# Shaping a minibinder for a Streptococcus replication-relaxation family protein

The target is a replication-relaxation family protein from Streptococcus.

Target sequence: MKWNQLTTQDIQILYFLNQARYATTSQLARLFYSDSDKPETAIRRANFTTQRLLKAGLVSHLKRRIGGVRKGSASYVWQITFQGLKLLKSQDETIALRYKNHYEPSQHHVEHTLAVTEIFV

Starting binder: MKVSDRELRKYVRELAKLIDAAVEKRSFKPLYAFLRRNRKDFTDKKFYERLMRELEKVVEELRREGILKYKMSKNDYRTIFTIGLLSVINEDDQ

A model of the two together, with the target as the first chain:
């Protein structure tokens, strides 16, 4: 996927995931789709976008969900991929290409990171 | 908290212009630089909420004055600020 095919919101989401390290679908919905009529609509819009970016290889999600809640609100924990970082760096040289640990992060670390993000959503 | 209302308003006026420019130019570099140079206690929830209320007011004022070029929702300003803010906060973890 090329830079010119990304919407401004796509770019904002990629920057957000780069800065937050992790975010749930629910957090993305509240931050980017709060103008929706209902919380369920915001979740669906966030799901649509994350699936499109996932198919393009720009984002990924952890294997395990956080919170144990079924479907919708906290099902997936998202992060930017190395391909997504390279795409951002192609337009913004201040982007650091960070080492991507192939080990899954501990649940405690992920939960702490998500709690920091929650302050701002 | 320690920031006066006048100081907060001045800070937020500059912030709003930088957010507008970041969207228009698709580059967050000046916004990040400003936030790094002018750090506040962004993890203080009361300060963050106070800052966000002031940002909303200032955006309407600057729009009325014709200073803001790009029309965005209040949520867009919050989102873009949050992106820049996380950049500054999480940079300390590097």
């Amino acid at each position: 996927m090329k830079w010119n095919q990304l919407t401004t919101q796509d770019i904002q989401i990629l920057y957000f995931l780069n800065q937050a390290r992790y975010a749930t679908t629910s957090q993305l919905a509240r931050l980017f789709y709060s103008d929706s009529d209902k919380p369920e609509t915001a979740i669906r819009r966030a799901n649509f976008t994350t699936q499109r970016l996932l198919k393009a290889g720009l984002v990924s999600h952890l294997k395990r969900r956080i919170g144990g809640v079924r479907k919708g609100s906290a099902s997936y924990v998202w992060q930017i991929t190395f391909q997504g970082l390279k795409l951002l760096k192609s337009q913004d040289e201040t982007i650091a290409l960070r080492y991507k640990n192939h080990y899954e992060p501990s649940q405690h670390h992920v939960e702490h990171t998500l709690a920091v993000t929650e302050i701002f959503v | 908290m320690k920031v006066s209302d006048r100081e907060l308003r001045k800070y937020v006026r500059e912030l709003a212009k930088l957010i507008d420019a970041a969207v228009e130019k698709r580059s967050f570099k000046p916004l990040y630089a400003f936030l790094r140079r002018n750090r506040k206690d962004f993890t203080d929830k009361k300060f963050y909420e106070r800052l966000m209320r002031e940002l909303e007011k200032v955006v309407e004022e600057l729009r009325r004055e014709g200073i803001l070029k790009y029309k965005m929702s209040k949520n867009d300003y919050r989102t873009i600020f949050t992106i820049g803010l996380l950049s500054v906060i999480n940079e300390d973890d590097q």

All structures and binding effects described here are computational predictions, and none has been measured.

## The loop facing the target's N-terminal end

The first variant carries R26L, in a binder loop just ahead of helix 2, and it is a poorer predicted binder than the starting design. The binder's Arg26 originally rests against Ile11 of the target. Leucine might seem a natural partner for isoleucine, but with it the model cannot place the binder reliably. Arginine offers a long, flexible chain and a charged tip that can donate hydrogen bonds, so the position may need more than a hydrophobic surface. The starting design remains the current lead.

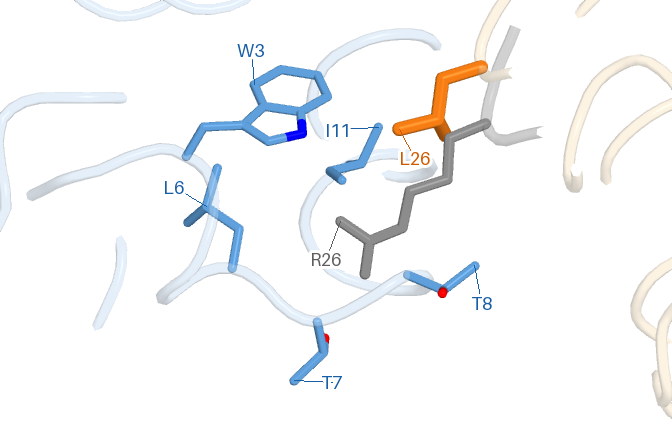
R26L near target residues Trp3, Leu6 and Ile11, with the old side chain in gray, the new one in orange and the target's residues in blue. The close-ups each come from a single predicted structure, whose polar contacts are dashed; the text counts only contacts that most of the models share.

## Helix 4 around the target's Gln19

S87K, on the binder's helix 4, is predicted to weaken binding. Ser87 lies against the target's Gln19 and forms a hydrogen bond with it, whereas the lysine variant has no dependable docked arrangement. Lysine can also donate hydrogen bonds, but it is much longer and carries a charge. One plausible reading is that the helix passes too close to the target here to accommodate it. Serine stays in the current lead.

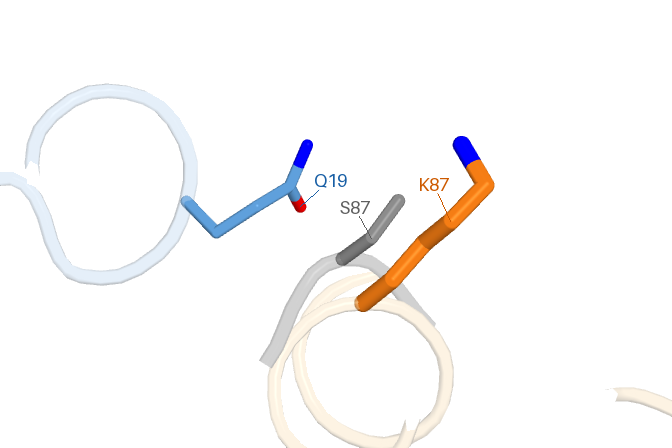
S87K beside the target's Gln19.

One turn further along helix 4, N90R comes out ahead in the prediction. The binder's Asn90 only grazes Gln19 and Ala20 of the target. Arginine settles against both and extends to Val116, suggesting that its long chain bridges a gap that asparagine leaves open.

Elsewhere, the binder's Lys29 gains contact with the target's Glu93, while Ser87 loses its hydrogen bond to Gln19. That bond is evidently dispensable in this setting. N90R is carried forward as the current lead.

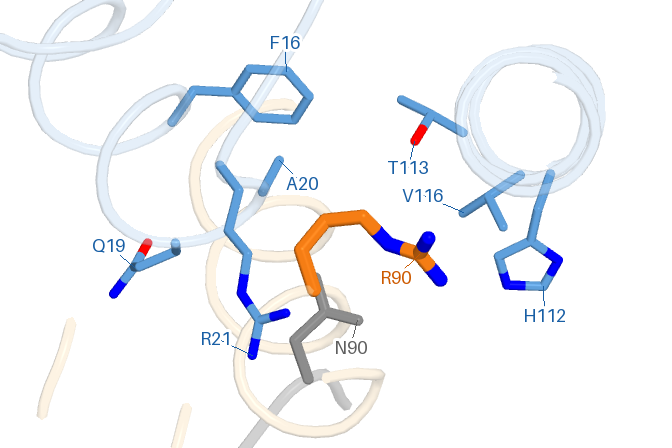
N90R among target residues including Gln19, Ala20, Thr113 and Val116.

## Along helix 2

The next variant has Y32L, in the binder's helix 2, and the calculation strongly disfavors it. In the current lead, Tyr32 lies against the target's Tyr15 and makes a hydrogen bond to its Gln12. With leucine, the position of the binder becomes uncertain. Leucine keeps the hydrophobic character but has neither a flat aromatic ring nor a hydroxyl group. Either loss could matter, and this substitution cannot separate them. Tyrosine is retained.

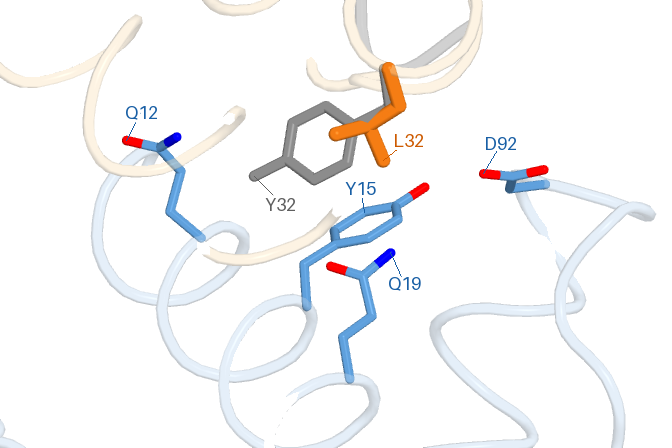
Y32L, overlaid on the current lead's pose, near the target's Gln12 and Tyr15.

K29E, a turn earlier on the same helix, gives a much poorer predicted binder. The binder's Lys29 sits against an acidic target loop, touching Asp92 and Glu93 and forming a salt bridge with the latter. The glutamate variant yields no trustworthy complex. Reversing the charge removes the partner for Glu93 and would bring like charges together, a likely explanation for the drop. The current lead keeps its lysine.

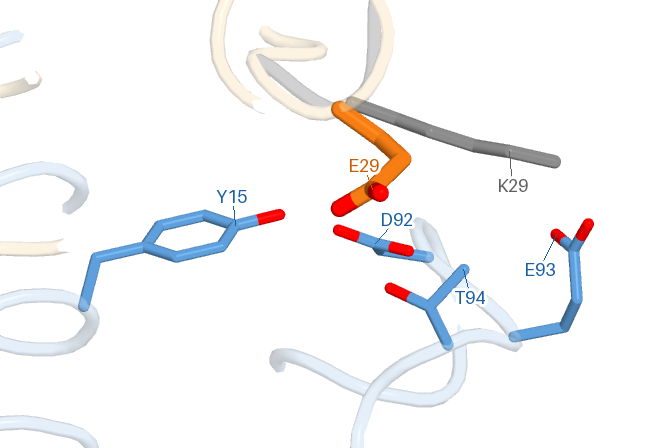
K29E, superimposed on the current lead's pose, facing the target's Asp92, Glu93 and Thr94.

F42L, toward the far end of helix 2, is predicted to strengthen binding. Neither phenylalanine nor leucine makes a consistent contact with the target from this position. The visible difference is remote: the binder's Arg90 gains a hydrogen bond to the backbone of the target's Thr113.

A smaller hydrophobic residue might let the binder's helices settle differently, but the contacts do not establish how the effect arises. The substitution is kept, making N90R+F42L the current lead.

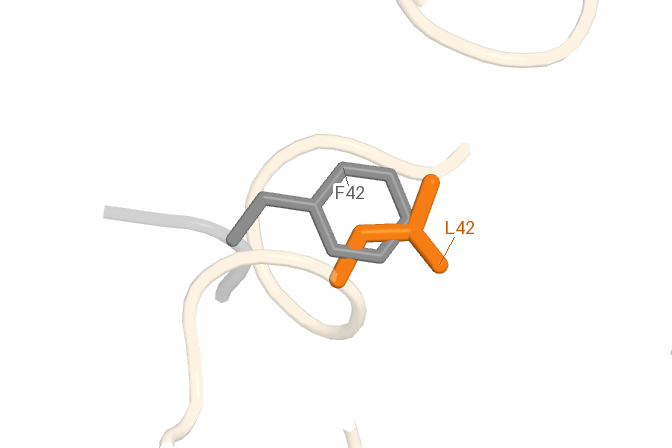
F42L in the binder, with no target residue close enough to be drawn.

With R36Q, also on helix 2, the design falls far behind in the prediction. The binder's Arg36 has only glancing contact with the target's Gln19 and Thr94, yet the glutamine variant cannot be docked with any certainty. Such light contacts do not account for so large an effect. Arginine's positive charge may help near the acidic target loop, or it may support the binder's own structure. The current lead is unchanged.

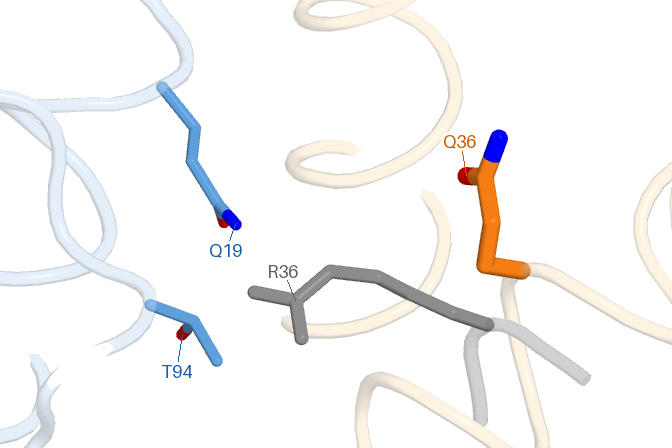
R36Q near Gln19 and Thr94 of the target.

Y32L now appears on the N90R+F42L background, where it is predicted to weaken binding sharply. The binder's Tyr32 still hydrogen-bonds to the target's Gln12 and leans on Tyr15, and leucine again leaves the binding mode unresolved. Seeing the same result in both backgrounds supports the idea that this site needs something tyrosine supplies beyond hydrophobic bulk. Tyr32 stays.

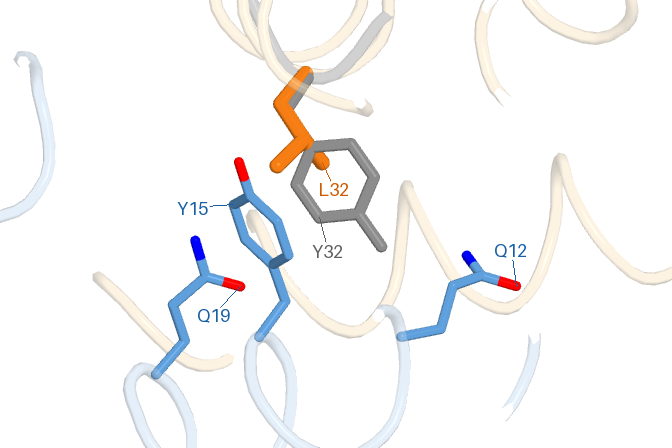
Y32L, laid over the pose of N90R+F42L, with the target's Gln12, Tyr15 and Gln19.

## Helix 4 over the target's Gln12

I80H, on the binder's helix 4, is heavily disfavored by the calculation. Ile80 sits against the target's Gln12, and its backbone makes a hydrogen bond to that residue. No well-defined complex emerges with histidine.

Histidine has the same backbone groups, so it could in principle preserve the bond. Its flat, polar ring may simply fit poorly where the branched isoleucine sits, disturbing the close approach that a backbone hydrogen bond requires. The substitution is dropped.

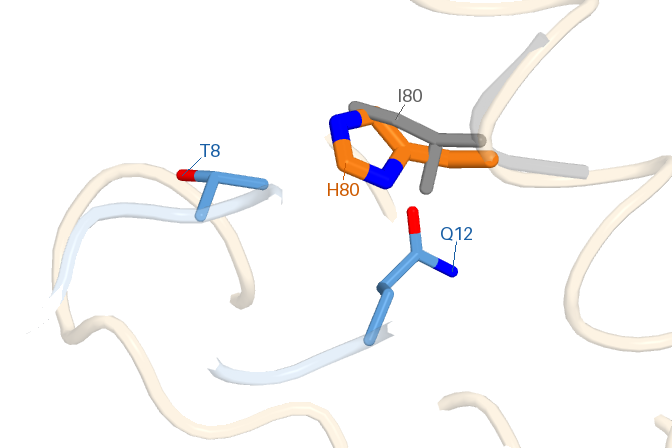
I80H, overlaid on the current lead's pose, beside the target's Thr8 and Gln12.

The variant with I83D, one turn along, is a far poorer predicted binder. The binder's Ile83 nestles against Gln12 and Phe32 of the target, while the aspartate version finds no convincing placement. Aspartate is short and charged, and burying it beside a phenylalanine ring would cost it favorable interactions with water. This part of the interface appears to call for a nonpolar side chain, and isoleucine remains.

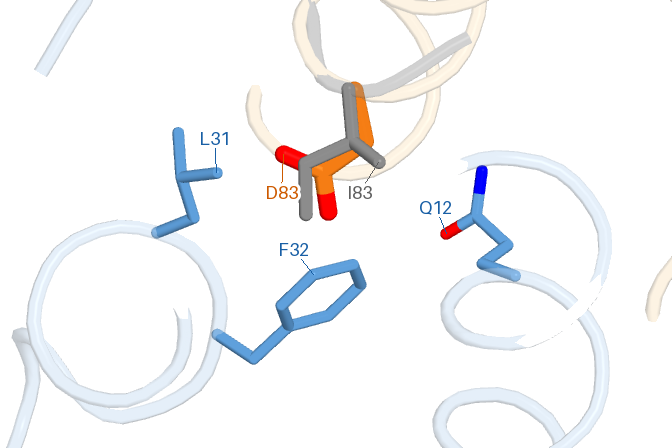
I83D, placed on the current lead's pose, near the target's Gln12, Leu31 and Phe32.

## Back to the loop and the start of helix 2

R26N, in the binder's loop, comes out well behind the current lead in the prediction. In this background, Arg26 hydrogen-bonds through its own backbone to the target's Trp3, bonds to the backbone of Asn4 and Leu6, and also rests on Asn4. With asparagine, the model no longer settles on a clear pose.

Asparagine can form hydrogen bonds, but it is much shorter and uncharged. Taken with R26L, this suggests that neither a nonpolar nor a small polar residue replaces arginine's combination of reach and hydrogen-bond donors. Arg26 is retained.

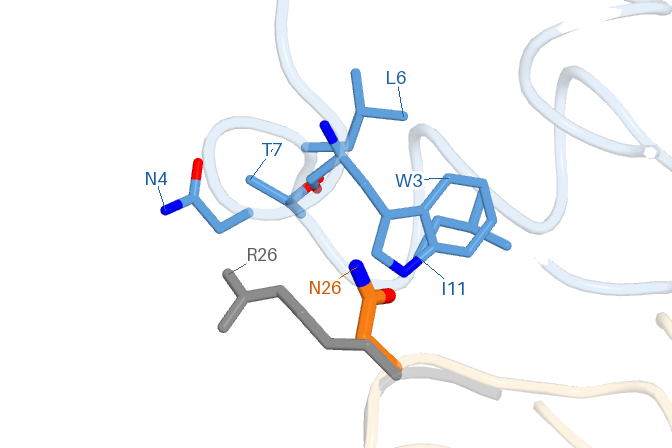
R26N, superimposed on the current lead's pose, beside the target's Trp3, Asn4 and Leu6.

At the start of helix 2, K29Y is predicted to weaken binding greatly. The binder's Lys29 contacts the target's Asp92 and pairs its charge with Glu93, whereas the tyrosine variant has no reliable position on the target. Tyrosine is neutral, so the charge repulsion proposed for K29E cannot explain both results. What the substitutions share is the loss of a flexible, positively charged side chain, which points to the salt bridge as the useful feature. Lysine stays.

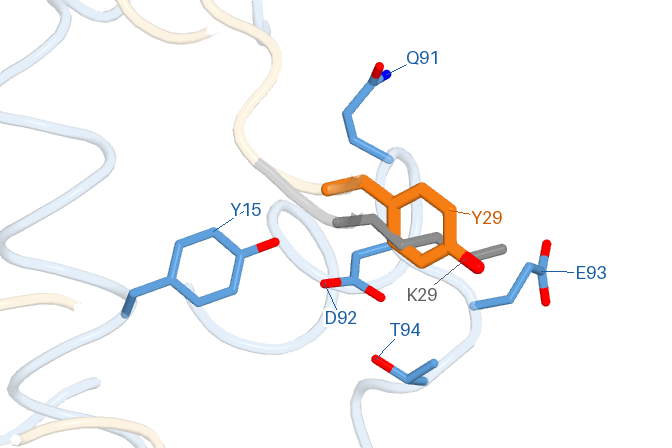
K29Y alongside target residues Tyr15, Asp92, Glu93 and Thr94.

## Helix 4 against the target's Phe16

L86F, on the binder's helix 4, makes a much poorer predicted binder. Leu86 fits against a hydrophobic cluster formed by the target's Phe16, Leu31 and Phe120. Phenylalanine still touches both aromatic residues but loses Leu31, and the binder's Glu91 also loses contact with the target's Gln19.

An extra ring might look attractive in such aromatic surroundings. The lost contacts suggest instead that the larger, more rigid side chain fits less well and shifts the helix a little. The current lead keeps leucine.

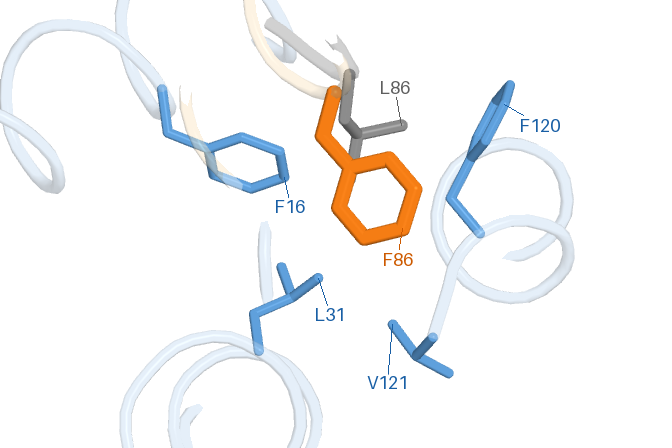
L86F among the target's Phe16, Leu31, Phe120 and Val121.

Next door, S87G is strongly favored by the calculation. The binder's Ser87 presses against Phe16 and Gln19 of the target, and glycine only brushes them. The binder also gives up the hydrogen bond from Arg26 to the backbone of the target's Asn4, as well as the contact between its Ile89 and the target's Phe120.

These losses do not explain the gain, especially as glycine tends to destabilize helices. One inference consistent with S87K is that space is tight here, so removing the side chain lets the surfaces meet with less strain. N90R+F42L+S87G becomes the current lead.

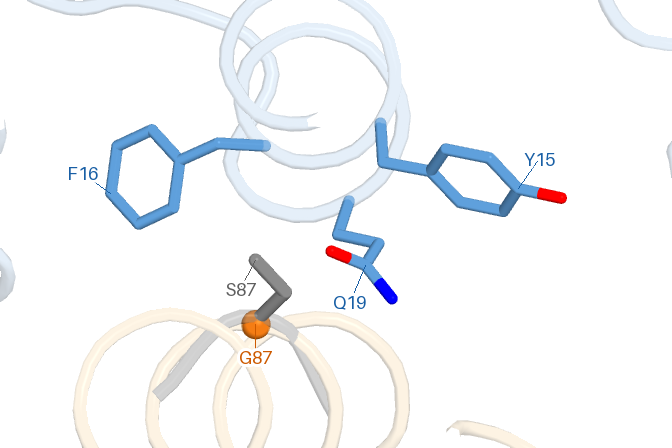
S87G next to the target's Tyr15, Phe16 and Gln19.

## The margins of the interface

N75R, near the beginning of the binder's helix 4, lands far behind in the prediction. Asn75 only skims the target's Asp35. Arginine could conceivably form a salt bridge with that aspartate, but the variant produces no credible docked structure. The slight original contact leaves the cause unclear, and a nearby opposite charge is evidently no guarantee of a predicted gain. Asparagine is kept.

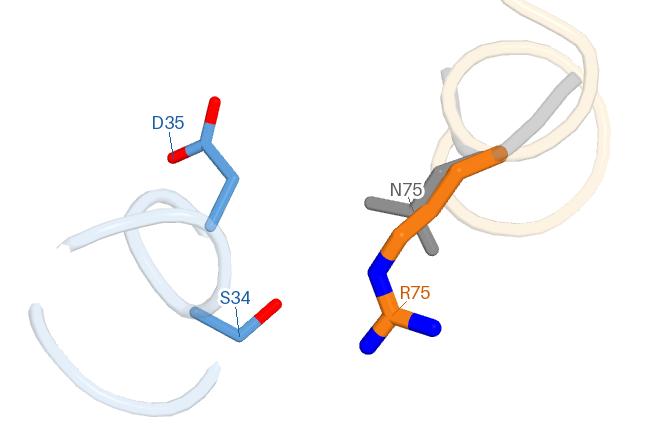
N75R, overlaid on the current lead's pose, near the target's Ser34 and Asp35.

K45R, on the binder's helix 3, leaves predicted binding essentially unchanged. Neither lysine nor arginine has a lasting contact with the target here. The substitution preserves both the positive charge and a long, flexible chain, so a neutral result is chemically reasonable. It is not carried forward.

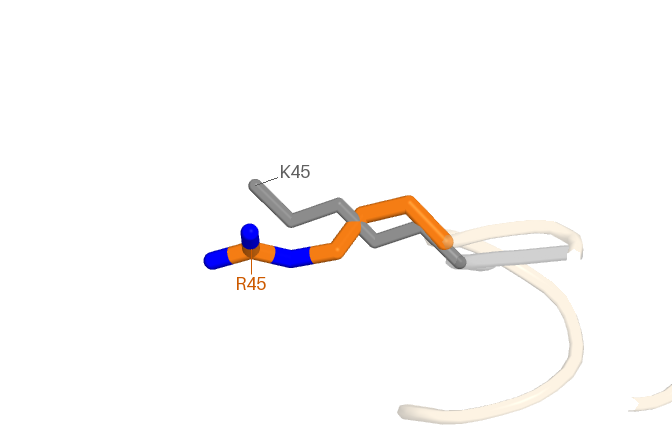
K45R in the binder, with no target residue near enough to be shown.

## The whole interface

The best design overall is N90R+F42L+S87G. It is a far better predicted binder than the starting design, and its interface is modelled with confidence.

Final binder: MKVSDRELRKYVRELAKLIDAAVEKRSFKPLYAFLRRNRKDLTDKKFYERLMRELEKVVEELRREGILKYKMSKNDYRTIFTIGLLGVIREDDQ

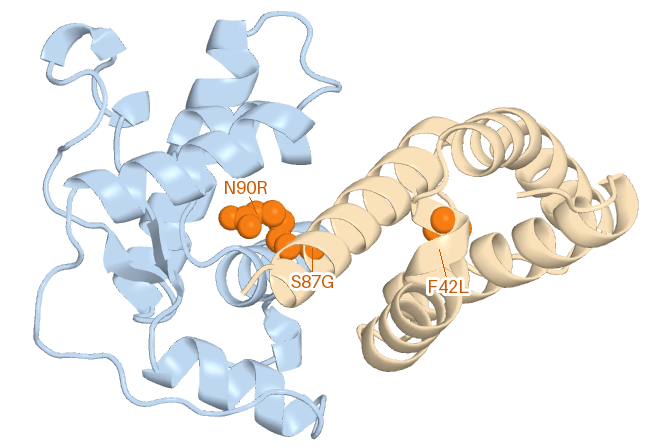
The final complex, with the target in pale blue, the binder in pale orange and the side chains that differ from the start as orange spheres.

The predictions favor a binder that covers the target helix bearing Gln12, Tyr15 and Phe16 with closely fitting side chains. On binder helix 2, that means tyrosine at 32, for its ring, its hydroxyl or both. The neighboring Phe28 contacts the target's Thr8, Ile11, Gln12 and Tyr15, although it is never varied. On helix 4, the predictions favor branched nonpolar residues at 80, 83 and 86, with glycine at 87 where room seems scarce.

Around this center, the calculation prefers long, positively charged binder residues. Arg26 reaches the backbone near the target's N-terminal end, and Lys29 pairs with its Glu93. Arg90 lies on the target's Ala20 and Val116 while hydrogen-bonding to the backbone of Ala20 and Thr113. Leu42, Arg36 and Asn75 in the binder are also preferred over the alternatives tried, for reasons the contacts leave open.

The changes to avoid, according to these predictions, are shortening the side chain at binder position 26, removing the positive charge at 29, putting leucine at 32, introducing polar or charged groups at 80 and 83, and adding bulk at 86 or 87.